Mutations in a minibinder against N-acetyltransferase GCN5

The target is N-acetyltransferase GCN5 from Alphaproteobacteria.

Target sequence: MIPAPEVQIDYAREARIGVEEYRQVLLESGLSRIRPVNDDARLAAIIEGSNLIVTARRAGILVGFARGVTDSSWVCYLADLAVSPSVQGLGVGRGLMDESYRQLGDGVGVILASVPEAVGFYEKSGMERIPNVFWHHRRF

Starting binder sequence: EIERLAREAARAPDPALRRFINHQPLSRRLMAELRADLAERERAGGGTMSSEEKNRVYEEYARRMDEINETFARIFKEARQ

Folding the sequences together gives this model.
Amino acid sequence: MIPAPEVQIDYAREARIGVEEYRQVLLESGLSRIRPVNDDARLAAIIEGSNLIVTARRAGILVGFARGVTDSSWVCYLADLAVSPSVQGLGVGRGLMDESYRQLGDGVGVILASVPEAVGFYEKSGMERIPNVFWHHRRF
Amino acid sequence: EIERLAREAARAPDPALRRFINHQPLSRRLMAELRADLAERERAGGGTMSSEEKNRVYEEYARRMDEINETFARIFKEARQ
């Protein structure tokens, strides 16, 4: 028998999320390949160090999130946007972005580095590609 | 079994729920298996596990998650004809 789950997806800003639910969505979405999902202390530090966390929850279950670092006045670096495939096609990525914009306010610009597969999503959402971005790579 | 559950989900009456039915329970079950596997390996290793061993386990479960995701994507594409 297939359960009849709650259809509504709740968007909210949360001060923190659990390491295990963070890991689960990273694994479900495939973002785990570029995040340190095997290192509990590092995942906890990432969560603690992020002052913008916007969640998408269905029946209390984390099904997507947007994670960023912001001064809350001028700029936000959006470090994660992850959506569980189980809610694909329901506009969750757009919902997470919209809620992030609401939480940050119109005075805060948002910058991110997209994986190649998501470039179309961000362009379609109206974000401008900019060519003058530089990255100093992590050593580990 | 993944294919059977994906086909059942693809027939669900509400299109907004189709991927959530069976897909989410499968992925949640896989995550529970991962947690149990890691706990057992740590216990067998005297309470520790190397970063390399952890990474190999996570890679295996990421591969299994990919199988679920790809199977559902394929079956749902077939259902659209």

All structures and outcomes here are computed predictions, and no affinity has been measured.

In the D14L and L17H variant, predicted recognition of the target is poorer than in the starting binder, our initial working design. The binder's loop residue D14 only grazes target V7, while L17, in helix 2, rests against target P5 and V7. The variant has no reliable pose. Polar histidine may suit that nonpolar patch less well than leucine, but the two mutations cannot be judged separately.

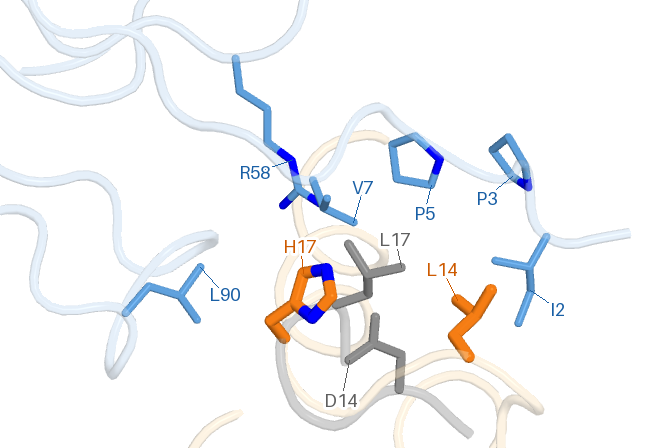
L17H and D14L laid onto the earlier pose near target P5, V7 and R58, with old side chains gray, new ones orange and target residues blue. Each close-up shows one of several predicted models, with close polar atoms joined by dashes; the discussion ignores those that don't recur across predictions.

Think of Q24D as a downgrade to predicted binding. Binder Q24, in helix 2, lies against target loop residue S86 and hydrogen-bonds to it. With aspartate, the complex cannot be modelled confidently. The shorter side chain may fall short of the serine, and it brings a negative charge to the interface.

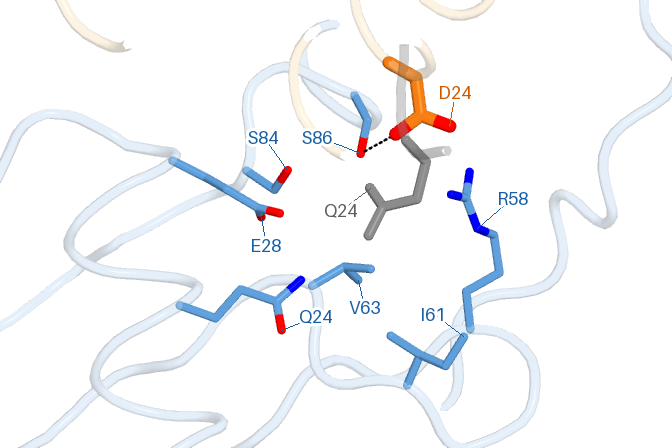
Binder Q24D with target Q24, E28, S84 and S86.

The L34F design, modelled with the target, is seemingly a weaker binder. L34, in binder helix 2, makes only glancing contact with target L27, and phenylalanine leaves the placement uncertain. A rigid ring might crowd the site, though so light a contact explains little.

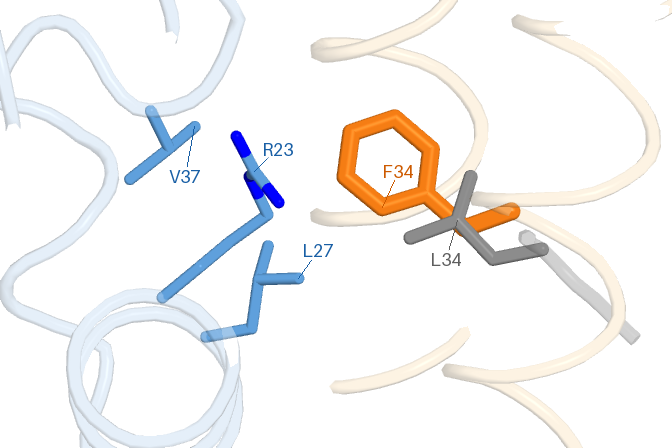
Binder L34F beside target R23, L27 and V37.

With F20K and D66N together, predicted recognition is poorer. Binder F20, in helix 2, leans on R58 in a target strand and forms a backbone-to-backbone hydrogen bond with target S86. Binder D66, in helix 3, makes a salt bridge with target R33. No dependable pose emerges. Lysine puts a positive charge near an arginine and asparagine removes the charge needed for the bridge, so either could be responsible.

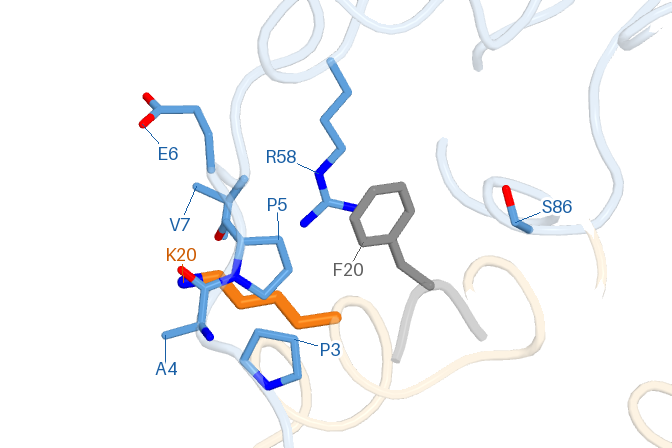
Binder F20K laid onto the earlier pose, near target V7, R58 and S86.

F20Q on its own counts as a downgrade to predicted binding, and the binder no longer docks convincingly. Glutamine can in principle keep the backbone hydrogen bond to target S86, but it has no flat, nonpolar face to lay against target R58. This suggests that the ring itself matters, which also fits the lysine design.

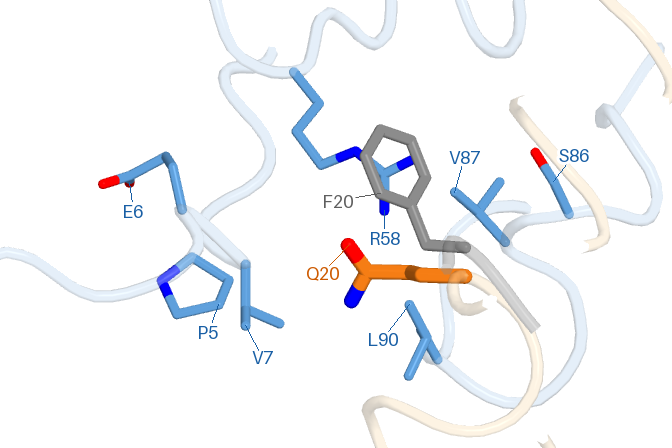
Binder F20Q among target V7, R58, S86 and V87.

Modelled in complex, the R19Y design appears to bind more weakly. Binder R19 reaches from helix 2 to lie along target S86 and Q88, whereas tyrosine gives no trustworthy arrangement. A long, flexible side chain with hydrogen-bond donors at its tip probably follows this polar loop better than a stiff ring does.

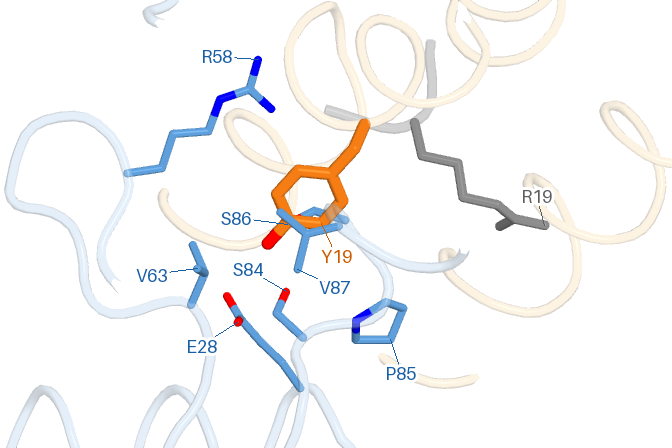
Binder R19Y laid onto the earlier pose, by target S84, P85 and S86.

In the N69Y variant, the target is predicted to be less well recognized. N69, in binder helix 3, hydrogen-bonds to the backbone of target E28 and sits against target P85. The tyrosine model is too uncertain to assign contacts. Its hydroxyl lies much farther out than the asparagine amide, so it may be unable to make the same bond.

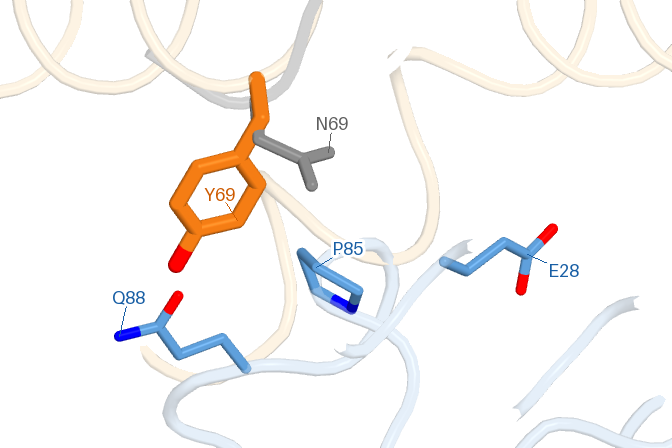
Binder N69Y laid onto the earlier pose, with target E28, P85 and Q88.

Read M65K as a step down in predicted binding. Binder M65, in helix 3, rests on E28 of a target helix. Lysine might seem a natural partner for glutamate, yet it yields no reliable complex. Methionine presumably supplies nonpolar packing that a charged side chain cannot replace.

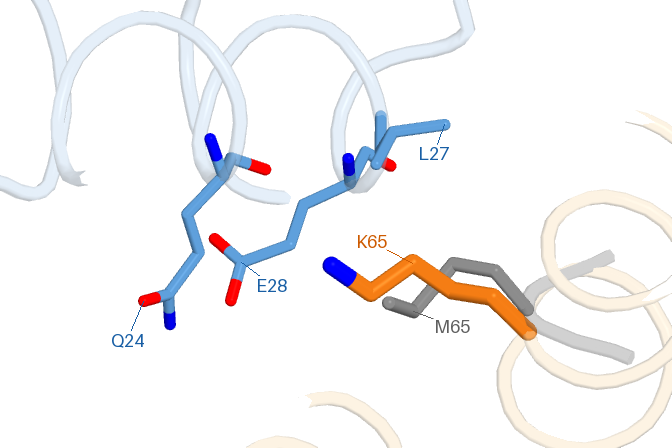
Binder M65K laid onto the earlier pose, facing target Q24, L27 and E28.

The A62G design looks like a weaker binder when modelled. A62, in binder helix 3, just brushes target L27 and S32, and with glycine the pose is unresolved. Glycine removes the methyl group and tends to loosen helices, so the cost could lie in the binder's fold as much as in its contacts.

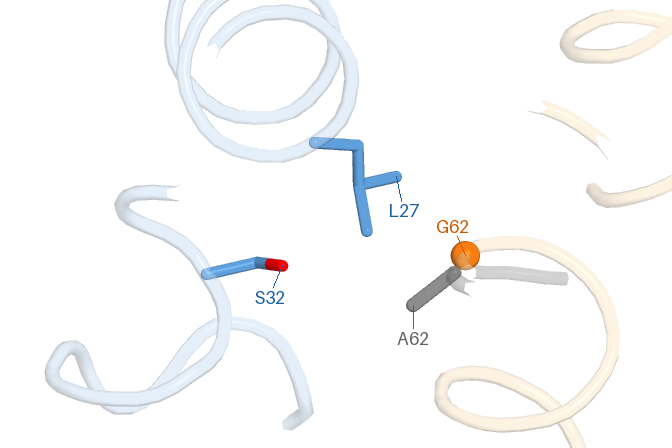
Binder A62G next to target L27 and S32.

For N69R, computed recognition is poorer. Asparagine's bond to the target E28 backbone and its contact with target P85 give way to an uncertain pose. Arginine can donate hydrogen bonds too, but like tyrosine it may be too large for the spot.

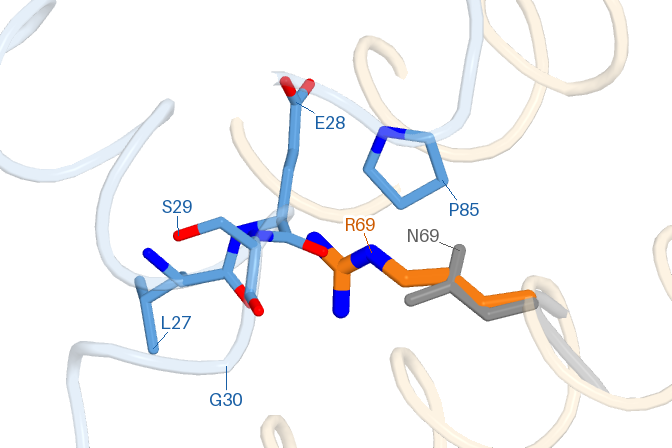
Binder N69R laid onto the earlier pose, near target E28, G30 and P85.

Think of N69D as a loss for predicted binding, again without a credible pose. Aspartate matches asparagine in size but cannot donate a hydrogen bond to the backbone carbonyl of target E28, and its charge may be repelled by that glutamate. Taken together, the mutations at binder position 69 suggest a need for a compact, neutral donor.

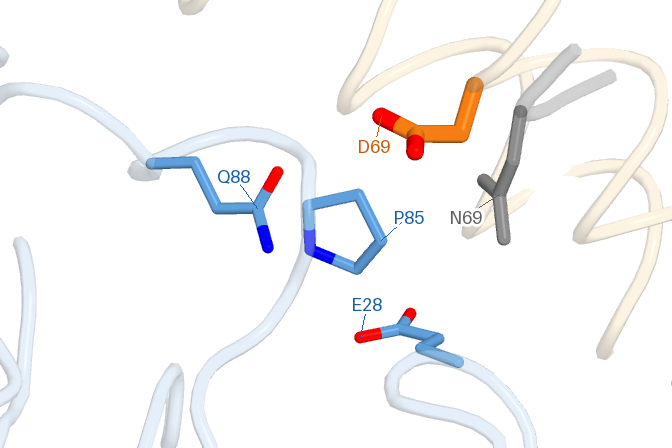
Binder N69D with target E28, P85 and Q88.

The design combining N55D and D66P is seemingly a weaker binder in the model. Both sit in binder helix 3, where N55 lightly touches target N38 and D66 pairs with target R33. The variant has no settled placement. Proline removes the salt-bridging charge and is likely to disrupt the helix, but a cost from N55D cannot be excluded.

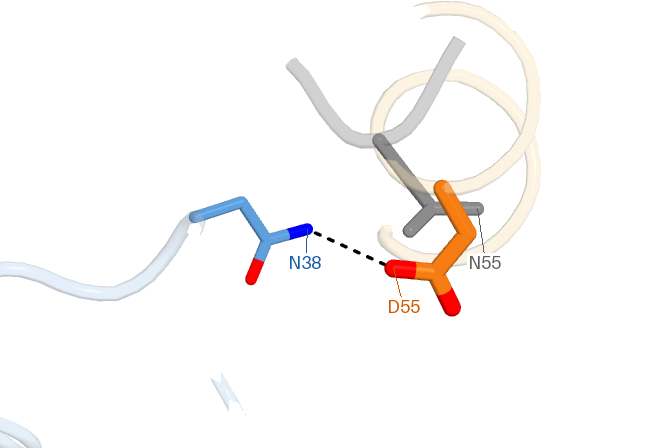
Binder N55D beside target N38.

In the L17N variant, predicted recognition falls. Binder L17 covers target P5 and V7, and with asparagine no firm pose is found. Because this mutation comes alone, it supports the idea that the patch prefers a hydrophobic partner, as the design containing L17H only suggests.

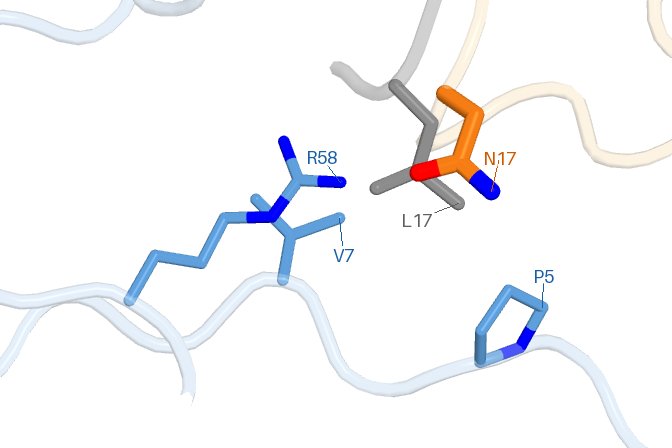
Binder L17N near target P5, V7 and R58.

M65R amounts to a downgrade in expected binding. Methionine's packing against target E28 has no identifiable replacement, since the complex is poorly defined. As with lysine, the chance of a salt bridge apparently does not make up for losing a nonpolar side chain.

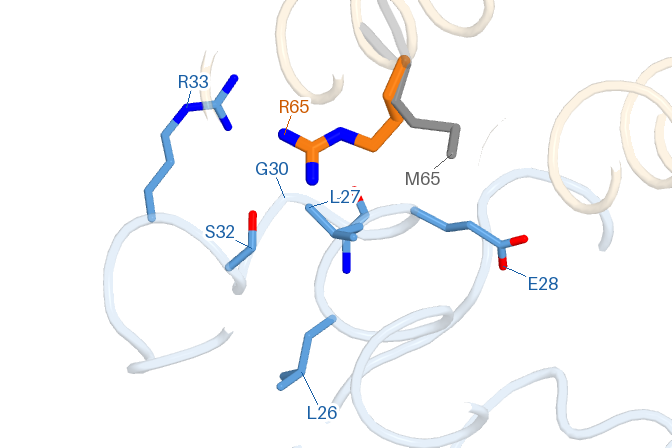
Binder M65R laid onto the earlier pose, near target L27, E28 and R33.

Modelled with the target, the design with S51N and M65P seems a weaker binder. In binder helix 3, S51 has only marginal contact with target N38, while M65 lies on target E28. The variant cannot be placed reliably. A mid-helix proline that also shortens the packing side chain is the likelier cause, although neither mutation is tested alone.

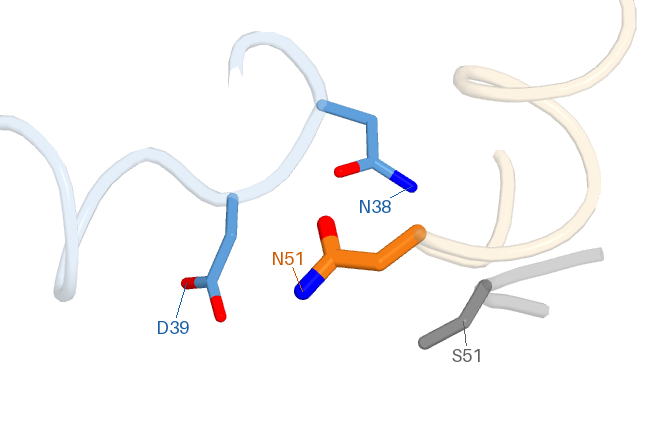
Binder S51N laid onto the earlier pose, by target N38 and D39.

In the H23Y variant, predicted recognition of the target is far better. H23, in binder helix 2, sits against target P85 and S86. Tyrosine keeps those contacts and also reaches target E28, so the larger ring seems to span the gap between the target's loop and helix. Elsewhere, binder L17 gains contact with target R58, and binder S27 forms a hydrogen bond with target Q24. H23Y is carried into the working design.

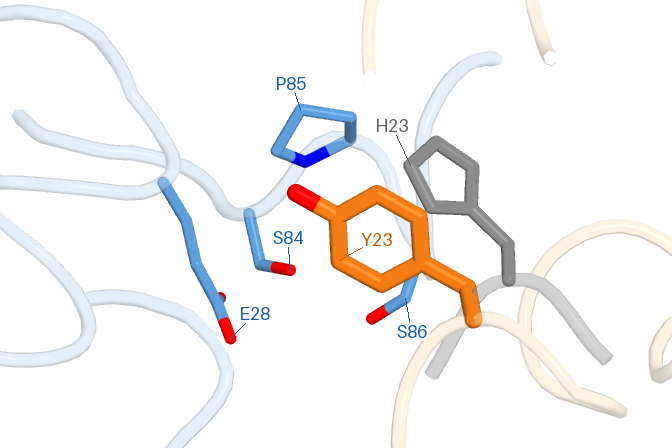
Binder H23Y with target E28, S84, P85 and S86.

Think of T48E with I75V as a large upgrade to predicted binding over the H23Y working design. Neither binder position, 48 in a loop or 75 in helix 3, touches the target consistently before or after mutation. The changes appear in helix 2. Binder A16 now rests on target L90 and loses a backbone hydrogen bond to target R58, and binder L17 also leaves R58. Binder R19 gains a hydrogen bond to the target P85 backbone and stops packing against target Q88. The binder may be settling differently, but the contacts do not show why, or which mutation matters. Both stay in the working design.

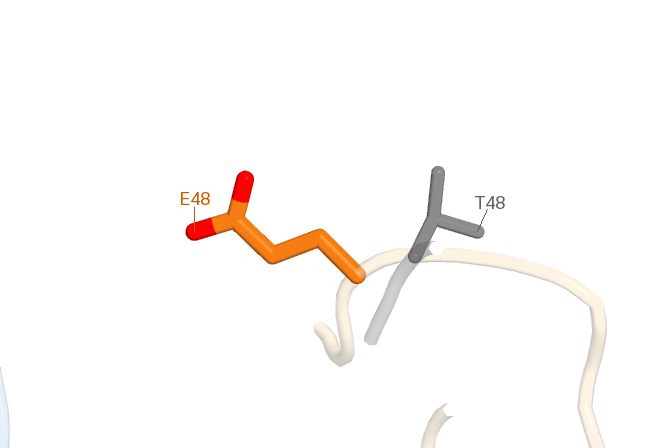
Binder T48E, with no target residue close enough to be drawn.

The M65F design, modelled in complex, is seemingly a stronger binder than that working design. By this stage binder M65 contacts both L27 and E28 of the target, and phenylalanine keeps the same partners. A broad, rigid ring plausibly covers them better while preserving the nonpolar character that lysine and arginine lack. Binder N55 gains a hydrogen bond to target N38, while binder Q24 loses its bond to target S86 and binder S27 no longer packs against target E28. M65F is kept.

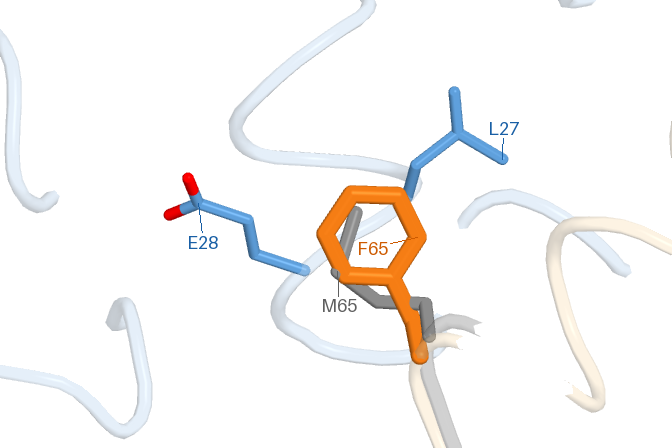
Binder M65F against target L27 and E28.

The best design overall carries H23Y, T48E, I75V and M65F. It is predicted to bind far better than the starting binder, and its interface is modelled with confidence.

Final binder sequence: EIERLAREAARAPDPALRRFINYQPLSRRLMAELRADLAERERAGGGEMSSEEKNRVYEEYARRFDEINETFARVFKEARQ

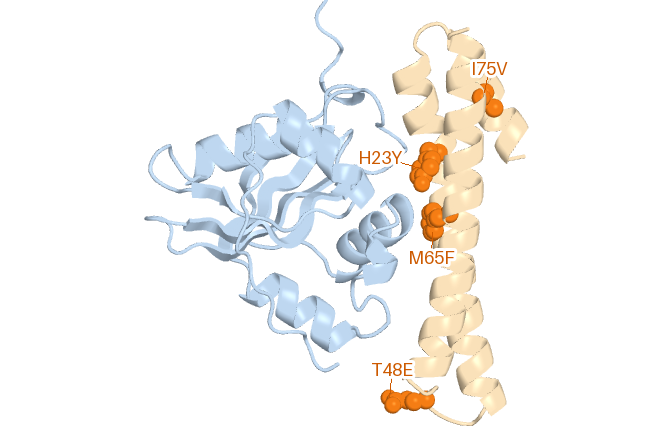
The whole final complex, with the target pale blue, the binder pale orange and side chains that differ from the start as orange spheres.

The predictions favor aromatic and hydrophobic side chains at the main packing positions. In binder helix 2, these are Y23 across target E28, P85 and S86, F20 against the target strand residues R58, I61 and V63, and L17 on target V7. In helix 3, F65 covers target L27 and E28. Binder M31 and Y58 also contact target L27, though neither is tested by mutation.

Around that packing, the models favor well-placed polar groups. Binder R19 hydrogen-bonds to target Q88 and the P85 backbone, and the small neutral amide of binder N69 bonds to the target E28 backbone. Glutamine is preferred to aspartate at binder position 24, where it ends up against target I61. Binder N55 bonds to target N38, and binder E59 and D66 form salt bridges with target R33, although their individual contributions are not isolated. E48 and V75 are favored as a pair despite having no steady contact with the target.

The predictions argue against polar replacements for binder L17 and F20, positive charge at 65, bulk or charge at 69, aromatic rings at 19 and 34, and glycine at 62. Proline in helix 3 also looks unwise, though it appears only alongside other mutations. These warnings all come from variants of the starting binder that lack a reliable pose, so their structural explanations remain inferences.